Q: What surface of the target does this binder cover?

A: A largely helical patch, with adjoining loops, on N5-carboxyaminoimidazole ribonucleotide mutase from Thermotoga maritima. The 72-residue minibinder lays two helices across it. Every structure and outcome here is a prediction, and none comes from measurement.

Q: The target sequence is: MPRVGIIMGSDSDLPVMKQAAEILEEFGIDYEITIVSAHRTPDRMFEYAKNAEERGIEVIIAGAGGAAHLPGMVASITHLPVIGVPVKTSTLNGLDSLFSIVQMPGGVPVATVAINNAKNAGILAASILGIKYPEIARKVKEYKERMKREVLEKAQRLEQIGYKEYLNQKE

The starting binder is: SRRGRLTAARRRLLIRIARRLKRSHQRKTRALIRAIAAALGDDDSPDVRTLREIYRRGTRSYDELIRSIARQ

Predicted structure:
């Protein structure tokens, strides 16, 4: 049963939104990923937001580009946490996406990450689930410790072999 | 057929939601335009023009969404 629902307004958002799926897989968190268009399929959008909790979803990650209605519309219908991912556009580089998602009225919060940063949306979803599920909290903590350890190992290796040899081995 | 069709009640609710989001976008973007124009001392800078474009596109897009829901 998926605990996280990853939704997007178009398949063109998938190269960005797959980053959320990838990090959730790394944490062993069940998720679903699908297309829900606010404009083209408003009935499907309503059904998704209304029934998500009953289906076992606890967090929704919603990505959208342009005049990005999906996150705000979904957040208006469900009480589940909604994380908004502004997707970069050719016209305004995602500024339009960002403003459409963050400028919600009072009572309709959308927790918004940086443009195209669906990975951080996945990490935030895991952090939210970690409040309820200690096993998920542990995986998020281990992820952060691994990142710290990786940086320290790179630093030690660079100090040991010097920058010329270090750059040669990265090829 | 009922495939992909909204009930009248659901249609009214979605339109109410979209209108509320439209008003919030307009209000907040307009406030930001005023604040940035004042800070720069120039109401025709590239930054202010970008914000006006965001305002216009967002307004138009919400109107299109509302019409699409109404036709369902």
């Amino acid at each position: 049963m998926p605990r996280v629902g990853i939704i997007m307004g178009s398949d063109s958002d998938l190269p960005v939104m797959k980053q959320a799926a990838e990090i959730l897989e790394e944490f062993g968190i069940d998720y679903e990923i699908t297309i829900v268009s606010a404009h083209r399929t408003p009935d499907r959008m309503f059904e998704y937001a209304k029934n998500a909790e009953e289906r076992g979803i606890e967090v929704i990650i919603a990505g959208a580009g342009g005049a990005a209605h999906l996150p705000g519309m979904v957040a208006s219908i469900t009480h589940l946490p909604v994380i908004g991912v502004p997707v970069k556009t050719s016209t305004l580089n995602g500024l339009d996406s960002l403003f459409s998602i963050v400028q919600m009225p009072g009572g309709v919060p959308v927790a918004t990450v940086a443009i195209n940063n669906a990975k951080n949306a996945g990490i935030l979803a895991a952090s939210i689930l970690g409040i309820k599920y200690p096993e998920i909290a542990r995986k998020v903590k281990e992820y952060k410790e691994r990142m710290k350890r990786e940086v320290l190992e790179k630093a030690q290796r660079l100090e040991q072999i010097g920058y010329k040899e270090y750059l040669n081995q990265k090829e | 057929s009922r495939r992909g069709r909204l009930t009248a009640a659901r249609r009214r609710l979605l339109i109410r939601i979209a209108r509320r989001l439209k008003r919030s976008h307009q209000r907040k973007t307009r406030a930001l335009i005023r604040a940035i124009a004042a800070a720069l001392g120039d109401d025709d800078s590239p930054d202010v023009r970008t914000l006006r474009e965001i305002y216009r596109r967002g307004t138009r897009s919400y109107d299109e969404l509302i019409r699409s829901i109404a036709r369902q």

The first round swaps binder Ser24 to Thr and Leu32 to Phe. Does that improve binding, or is it a liability?

A: Neither; it's predicted to be neutral, so the starting design remains the current lead. Thr24 gives up serine's hydrogen bond to the backbone of target Gln103 and rests against target Met104 and Pro105. Phe32 meets target Phe99 as leucine does, suggesting that either hydrophobic side chain can serve there.

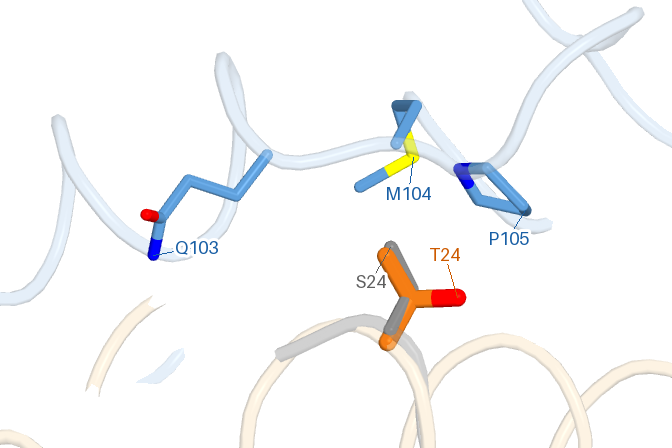
Ser24 to Thr beside target Gln103, Met104 and Pro105, with the old side chain gray, the new one orange and target residues blue. Dashes in these pictures mark polar contacts in a single prediction; the text follows the consensus of the predictions, so the two can differ.

Q: Do Gly4 to His and His25 to Thr confer improved recognition of the target?

A: No, predicted recognition worsens greatly. In the current lead, Gly4 only grazes target Asp43, and His25 only brushes target Phe99 and Gln103. The variant cannot be placed reliably on the target, and such faint contacts don't explain why.

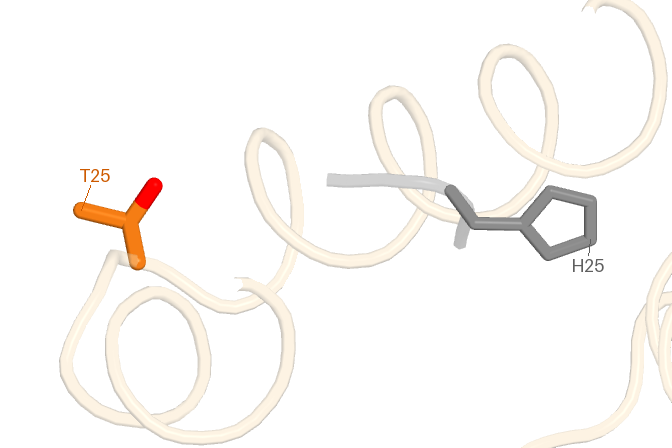
His25 to Thr, with the old binder laid onto the new pose.

Q: Is the variant with Arg5 to Lys, Leu6 to Lys, Ile54 to Trp and Leu65 to Ser a stronger binder?

A: No, it's predicted to be far weaker, with no dependable binding position. Before the swaps, Leu6 and, marginally, Arg5 touch target Asp43. Ile54 lies against target Leu95 and Phe99, and Leu65 nestles among target Ala38, His39, His69 and Met73. Bulky tryptophan might crowd its site while small, polar serine leaves a gap, but no single swap can be blamed.

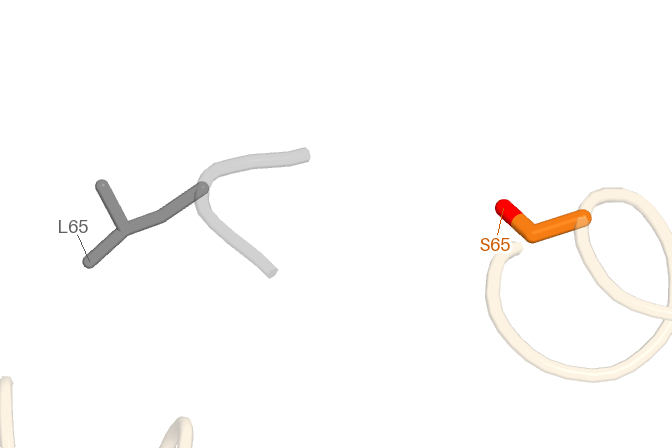
Leu65 to Ser, with the old binder superimposed on the new pose.

Q: Arg10 to Gln, Arg57 to Lys and Gln72 to Asn would impair recognition. True?

A: Not true; recognition is predicted to improve, and all three enter the current lead. Where Arg57 leans on target Thr91, Lys57 forms a salt bridge with target Asp96. Gln10 stays against target Phe46 but loses arginine's salt bridge to target Glu47, while Asn72 touches target Asp43 as well as Pro42. The new charge pair plausibly helps, though its share is not isolated.

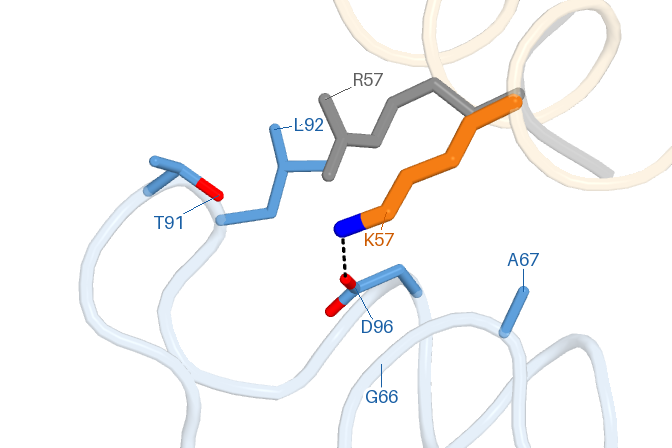
Arg57 to Lys near target Ala67, Thr91, Leu92 and Asp96.

Q: Do Leu21 to His and Glu64 to Asp improve binding, or are they a liability?

A: They improve predicted binding, and both are carried forward. His21 keeps leucine's place among target Gly72, Met73, Met104 and Pro105, and adds a hydrogen bond to target Ser76. Its ring can both fill space and offer a polar partner to a hydroxyl. Position 64 hardly reaches target His39 with either acid, so His21 is the likelier contributor.

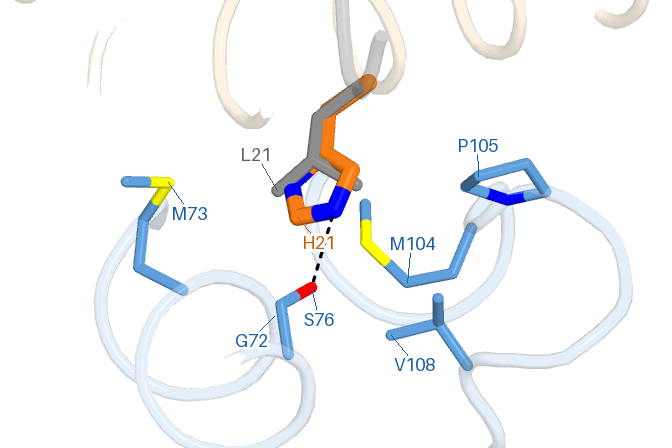
Leu21 to His among target Gly72, Met73, Ser76, Met104 and Pro105.

Q: Do Arg5 to Tyr, Leu51 to Trp, Asp64 to Asn and Leu65 to Asn give better recognition?

A: No, modelled recognition is far worse. Asn64 and Asn65 make hydrogen bonds to target His39 and Ala38 respectively, but of Leu65's packing partners only target His69 remains. Trp51 still meets target Phe99, whereas binder Ile54 loses that ring, and Tyr5 largely slips off target Asp43. The added hydrogen bonds apparently cannot repay the lost hydrophobic contact.

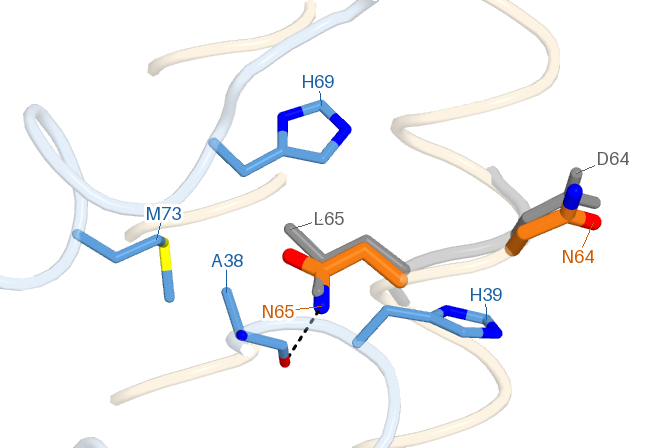
Leu65 to Asn and Asp64 to Asn beside target Ala38, His39, His69 and Met73.

Q: Do Lys28 to His, Ile54 to Val and Tyr62 to Thr make a stronger binder?

A: No, it's expected to bind about as well, and the current lead stands. His28 retains the contact with target Gln103, and Thr62 the one with target His69. Val54 keeps target Leu95 and Phe99 while adding target Leu92 and Asp96, so a smaller branched side chain seems adequate on this mostly oily patch.

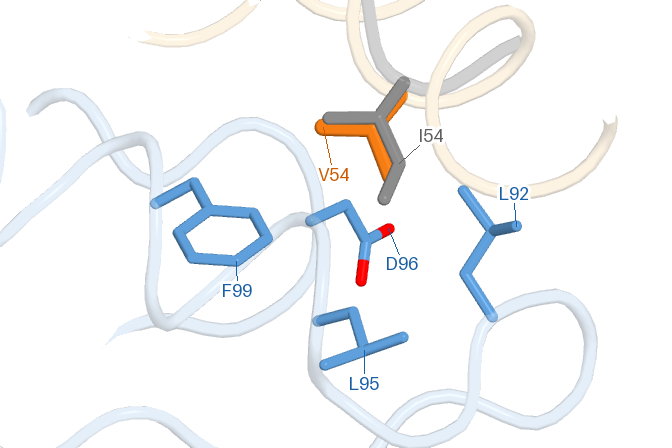
Ile54 to Val beside target Leu92, Leu95, Asp96 and Phe99.

Q: Ile17 to Ala, Glu53 to Arg and Arg60 to Ala would impair recognition. True?

A: True, recognition is predicted to suffer. Ile17 covers target Met73 and Ser76, but alanine reaches only the methionine. Arg53 gains target Leu92, and position 60 has no lasting contact either way. Binder Ile54, Leu65 and Ile69 also each lose packing. Looser fit across both helices may outweigh new polar contacts elsewhere, but the loss cannot be pinned on Ala17.

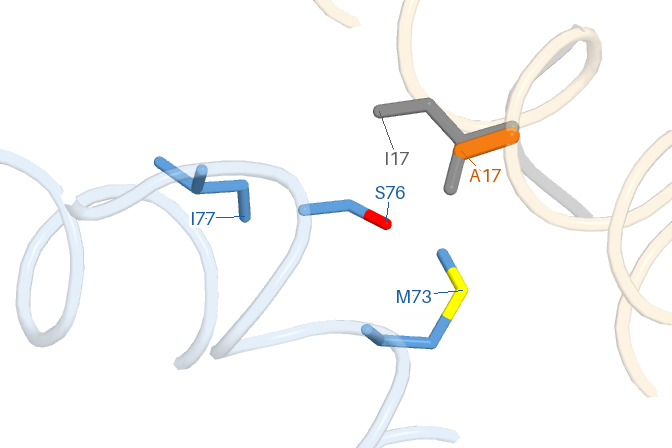
Ile17 to Ala beside target Met73, Ser76 and Ile77.

Q: Are Leu13 to Phe and Ser61 to Gly a help to binding, or a liability?

A: Neither; the computed effect is neutral, and the current lead is unchanged. Phe13 settles against target Phe46, which leucine only skims. Gly61 forfeits serine's hydrogen bond to target His69, and binder Lys57 trades its salt bridge for a hydrogen bond to target Thr91. Gains and losses may cancel.

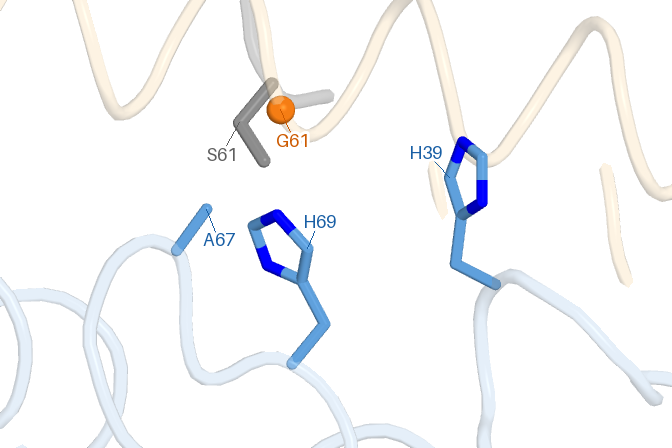
Ser61 to Gly near target His39, Ala67 and His69.

Q: Do His21 to Leu and Lys57 to Arg improve recognition?

A: No, predicted recognition worsens. Leu21 has the same packing neighbours but cannot hydrogen bond to target Ser76. Arg57, although still positive, loses the salt bridge to target Asp96, which suggests that side-chain shape matters as well as charge. The two costs cannot be separated here.

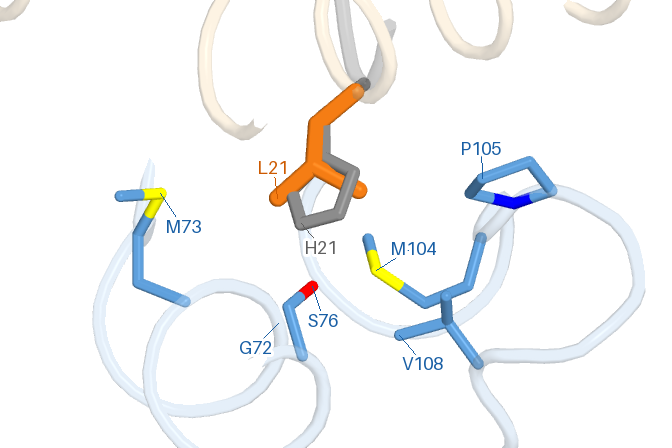
His21 to Leu among target Gly72, Met73, Ser76, Met104 and Pro105.

Q: Is the binder stronger with Leu13 to Phe, Ile17 to Ala, its own Asp43 to Pro, and Ser61 to Gly?

A: Yes, slightly stronger in the prediction, and this becomes the current lead. Phe13 now spreads over target Phe46, Ser76 and Ile77, while Ala17 all but withdraws from target Met73 and Ser76. Positions 13 and 17 are about one helical turn apart, so alanine may make room for the ring. Gly61 again loses the hydrogen bond to target His69. Binder position 43 makes no steady contact before or after, though proline could stiffen its loop.

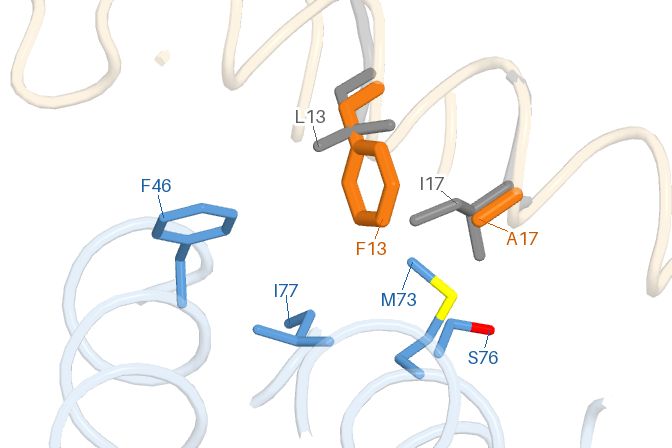
Ile17 to Ala and Leu13 to Phe beside target Phe46, Met73, Ser76 and Ile77.

Q: His21 to Leu and Lys57 to Asn would impair recognition. True?

A: True, according to the prediction. Leu21 again lacks the hydrogen bond to target Ser76. Short, uncharged Asn57 cannot form a salt bridge with target Asp96 and only brushes target Ala67 and Leu92. This supports the value of those polar contacts, at least as a pair.

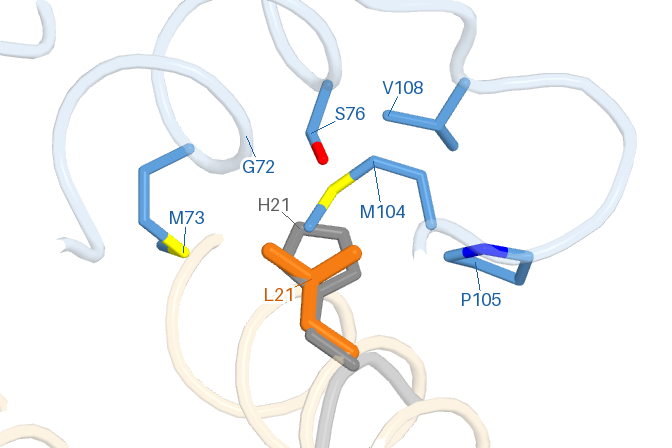
His21 to Leu, with target Gly72, Met73, Ser76, Met104 and Pro105 drawn.

Q: Do Arg20 to Asn and Tyr62 to Asn improve binding, or are they a liability?

A: They're a severe predicted liability, leaving no trustworthy arrangement on the target. In the current lead, Arg20 lies along target Pro105 and hydrogen bonds to the backbone of target Gly106, while Tyr62 rests on target His69. Asparagine may be too short to replace arginine. The earlier tolerance of Thr62 points tentatively to position 20.

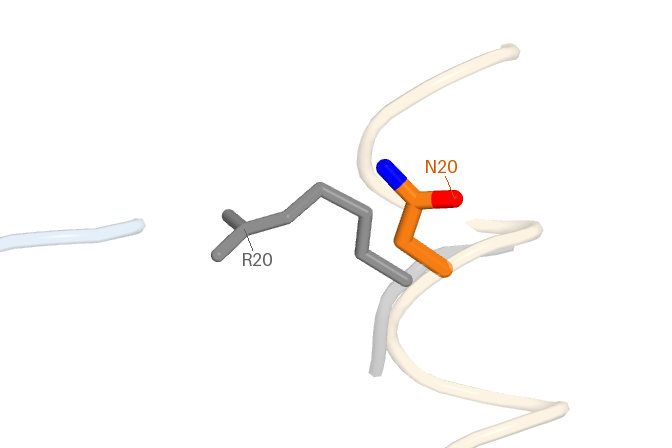
Arg20 to Asn, with the old binder overlaid on the new pose.

Q: Do Arg5 to Leu, Glu53 to Leu, Tyr62 to Arg and Asn72 to Trp confer improved recognition?

A: No, computed recognition worsens sharply, and the binder sits differently. Positions 5, 53 and 72 lose their contacts around target Asp43, Leu92 and Pro42 respectively. Position 62 leaves target His69 for a backbone hydrogen bond with target Gln103. With the whole pose changed, the contacts don't identify a culprit.

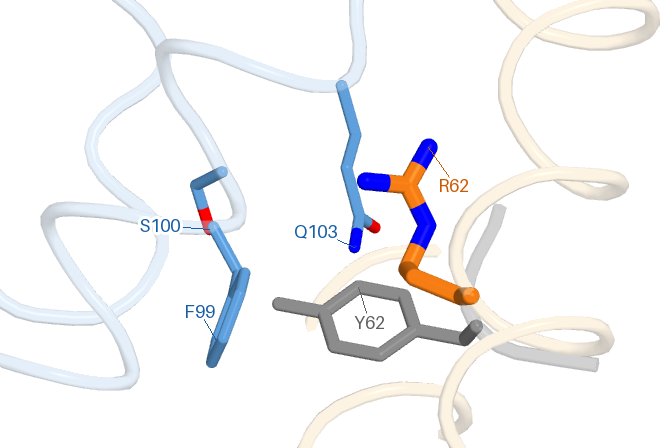
Tyr62 to Arg near target Phe99, Ser100 and Gln103, with the old binder laid onto the new pose.

Q: Which design comes out best overall?

A: The one from round eleven, which also carries the swaps of rounds four and five. It is predicted to bind far better than the start, with a confidently modelled interface.

Its sequence is: SRRGRLTAAQRRFLIRAARRHKRSHQRKTRALIRAIAAALGDPDSPDVRTLREIYRKGTRGYDDLIRSIARN

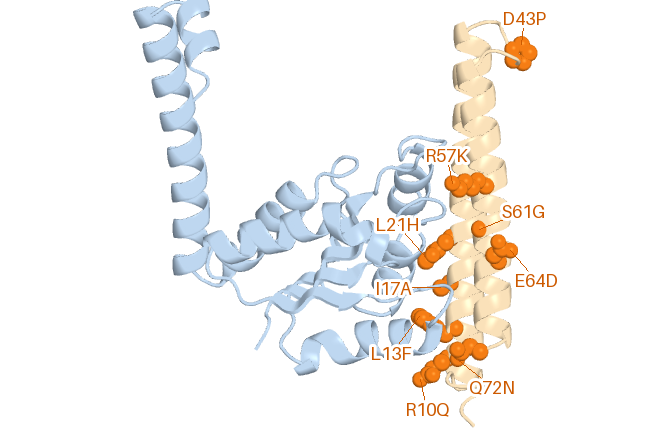
The final complex, with the target pale blue, the binder pale orange and side chains that differ from the start as orange spheres.

Q: What does this target want from a binder?

A: The predictions favor hydrophobic coverage from both helices: binder Leu14 and Ala18 over target Met73, binder Leu32, Leu51 and Ile54 around target Phe99, and binder Leu65 by target His39 and His69. Binder Phe13 on target Phe46 accompanies a slight gain when combined with Ala17, Pro43 and Gly61.

They also favor well-placed polar groups: binder His21 for target Ser76, binder Lys57 for target Asp96, and binder Arg20 for the backbone of target Gly106.

Because the swaps come in groups, the warnings are inferences. The predictions argue against small polar residues at binder position 65, tryptophan at 51 or 54, shortening Arg20, and giving up His21 and Lys57 together.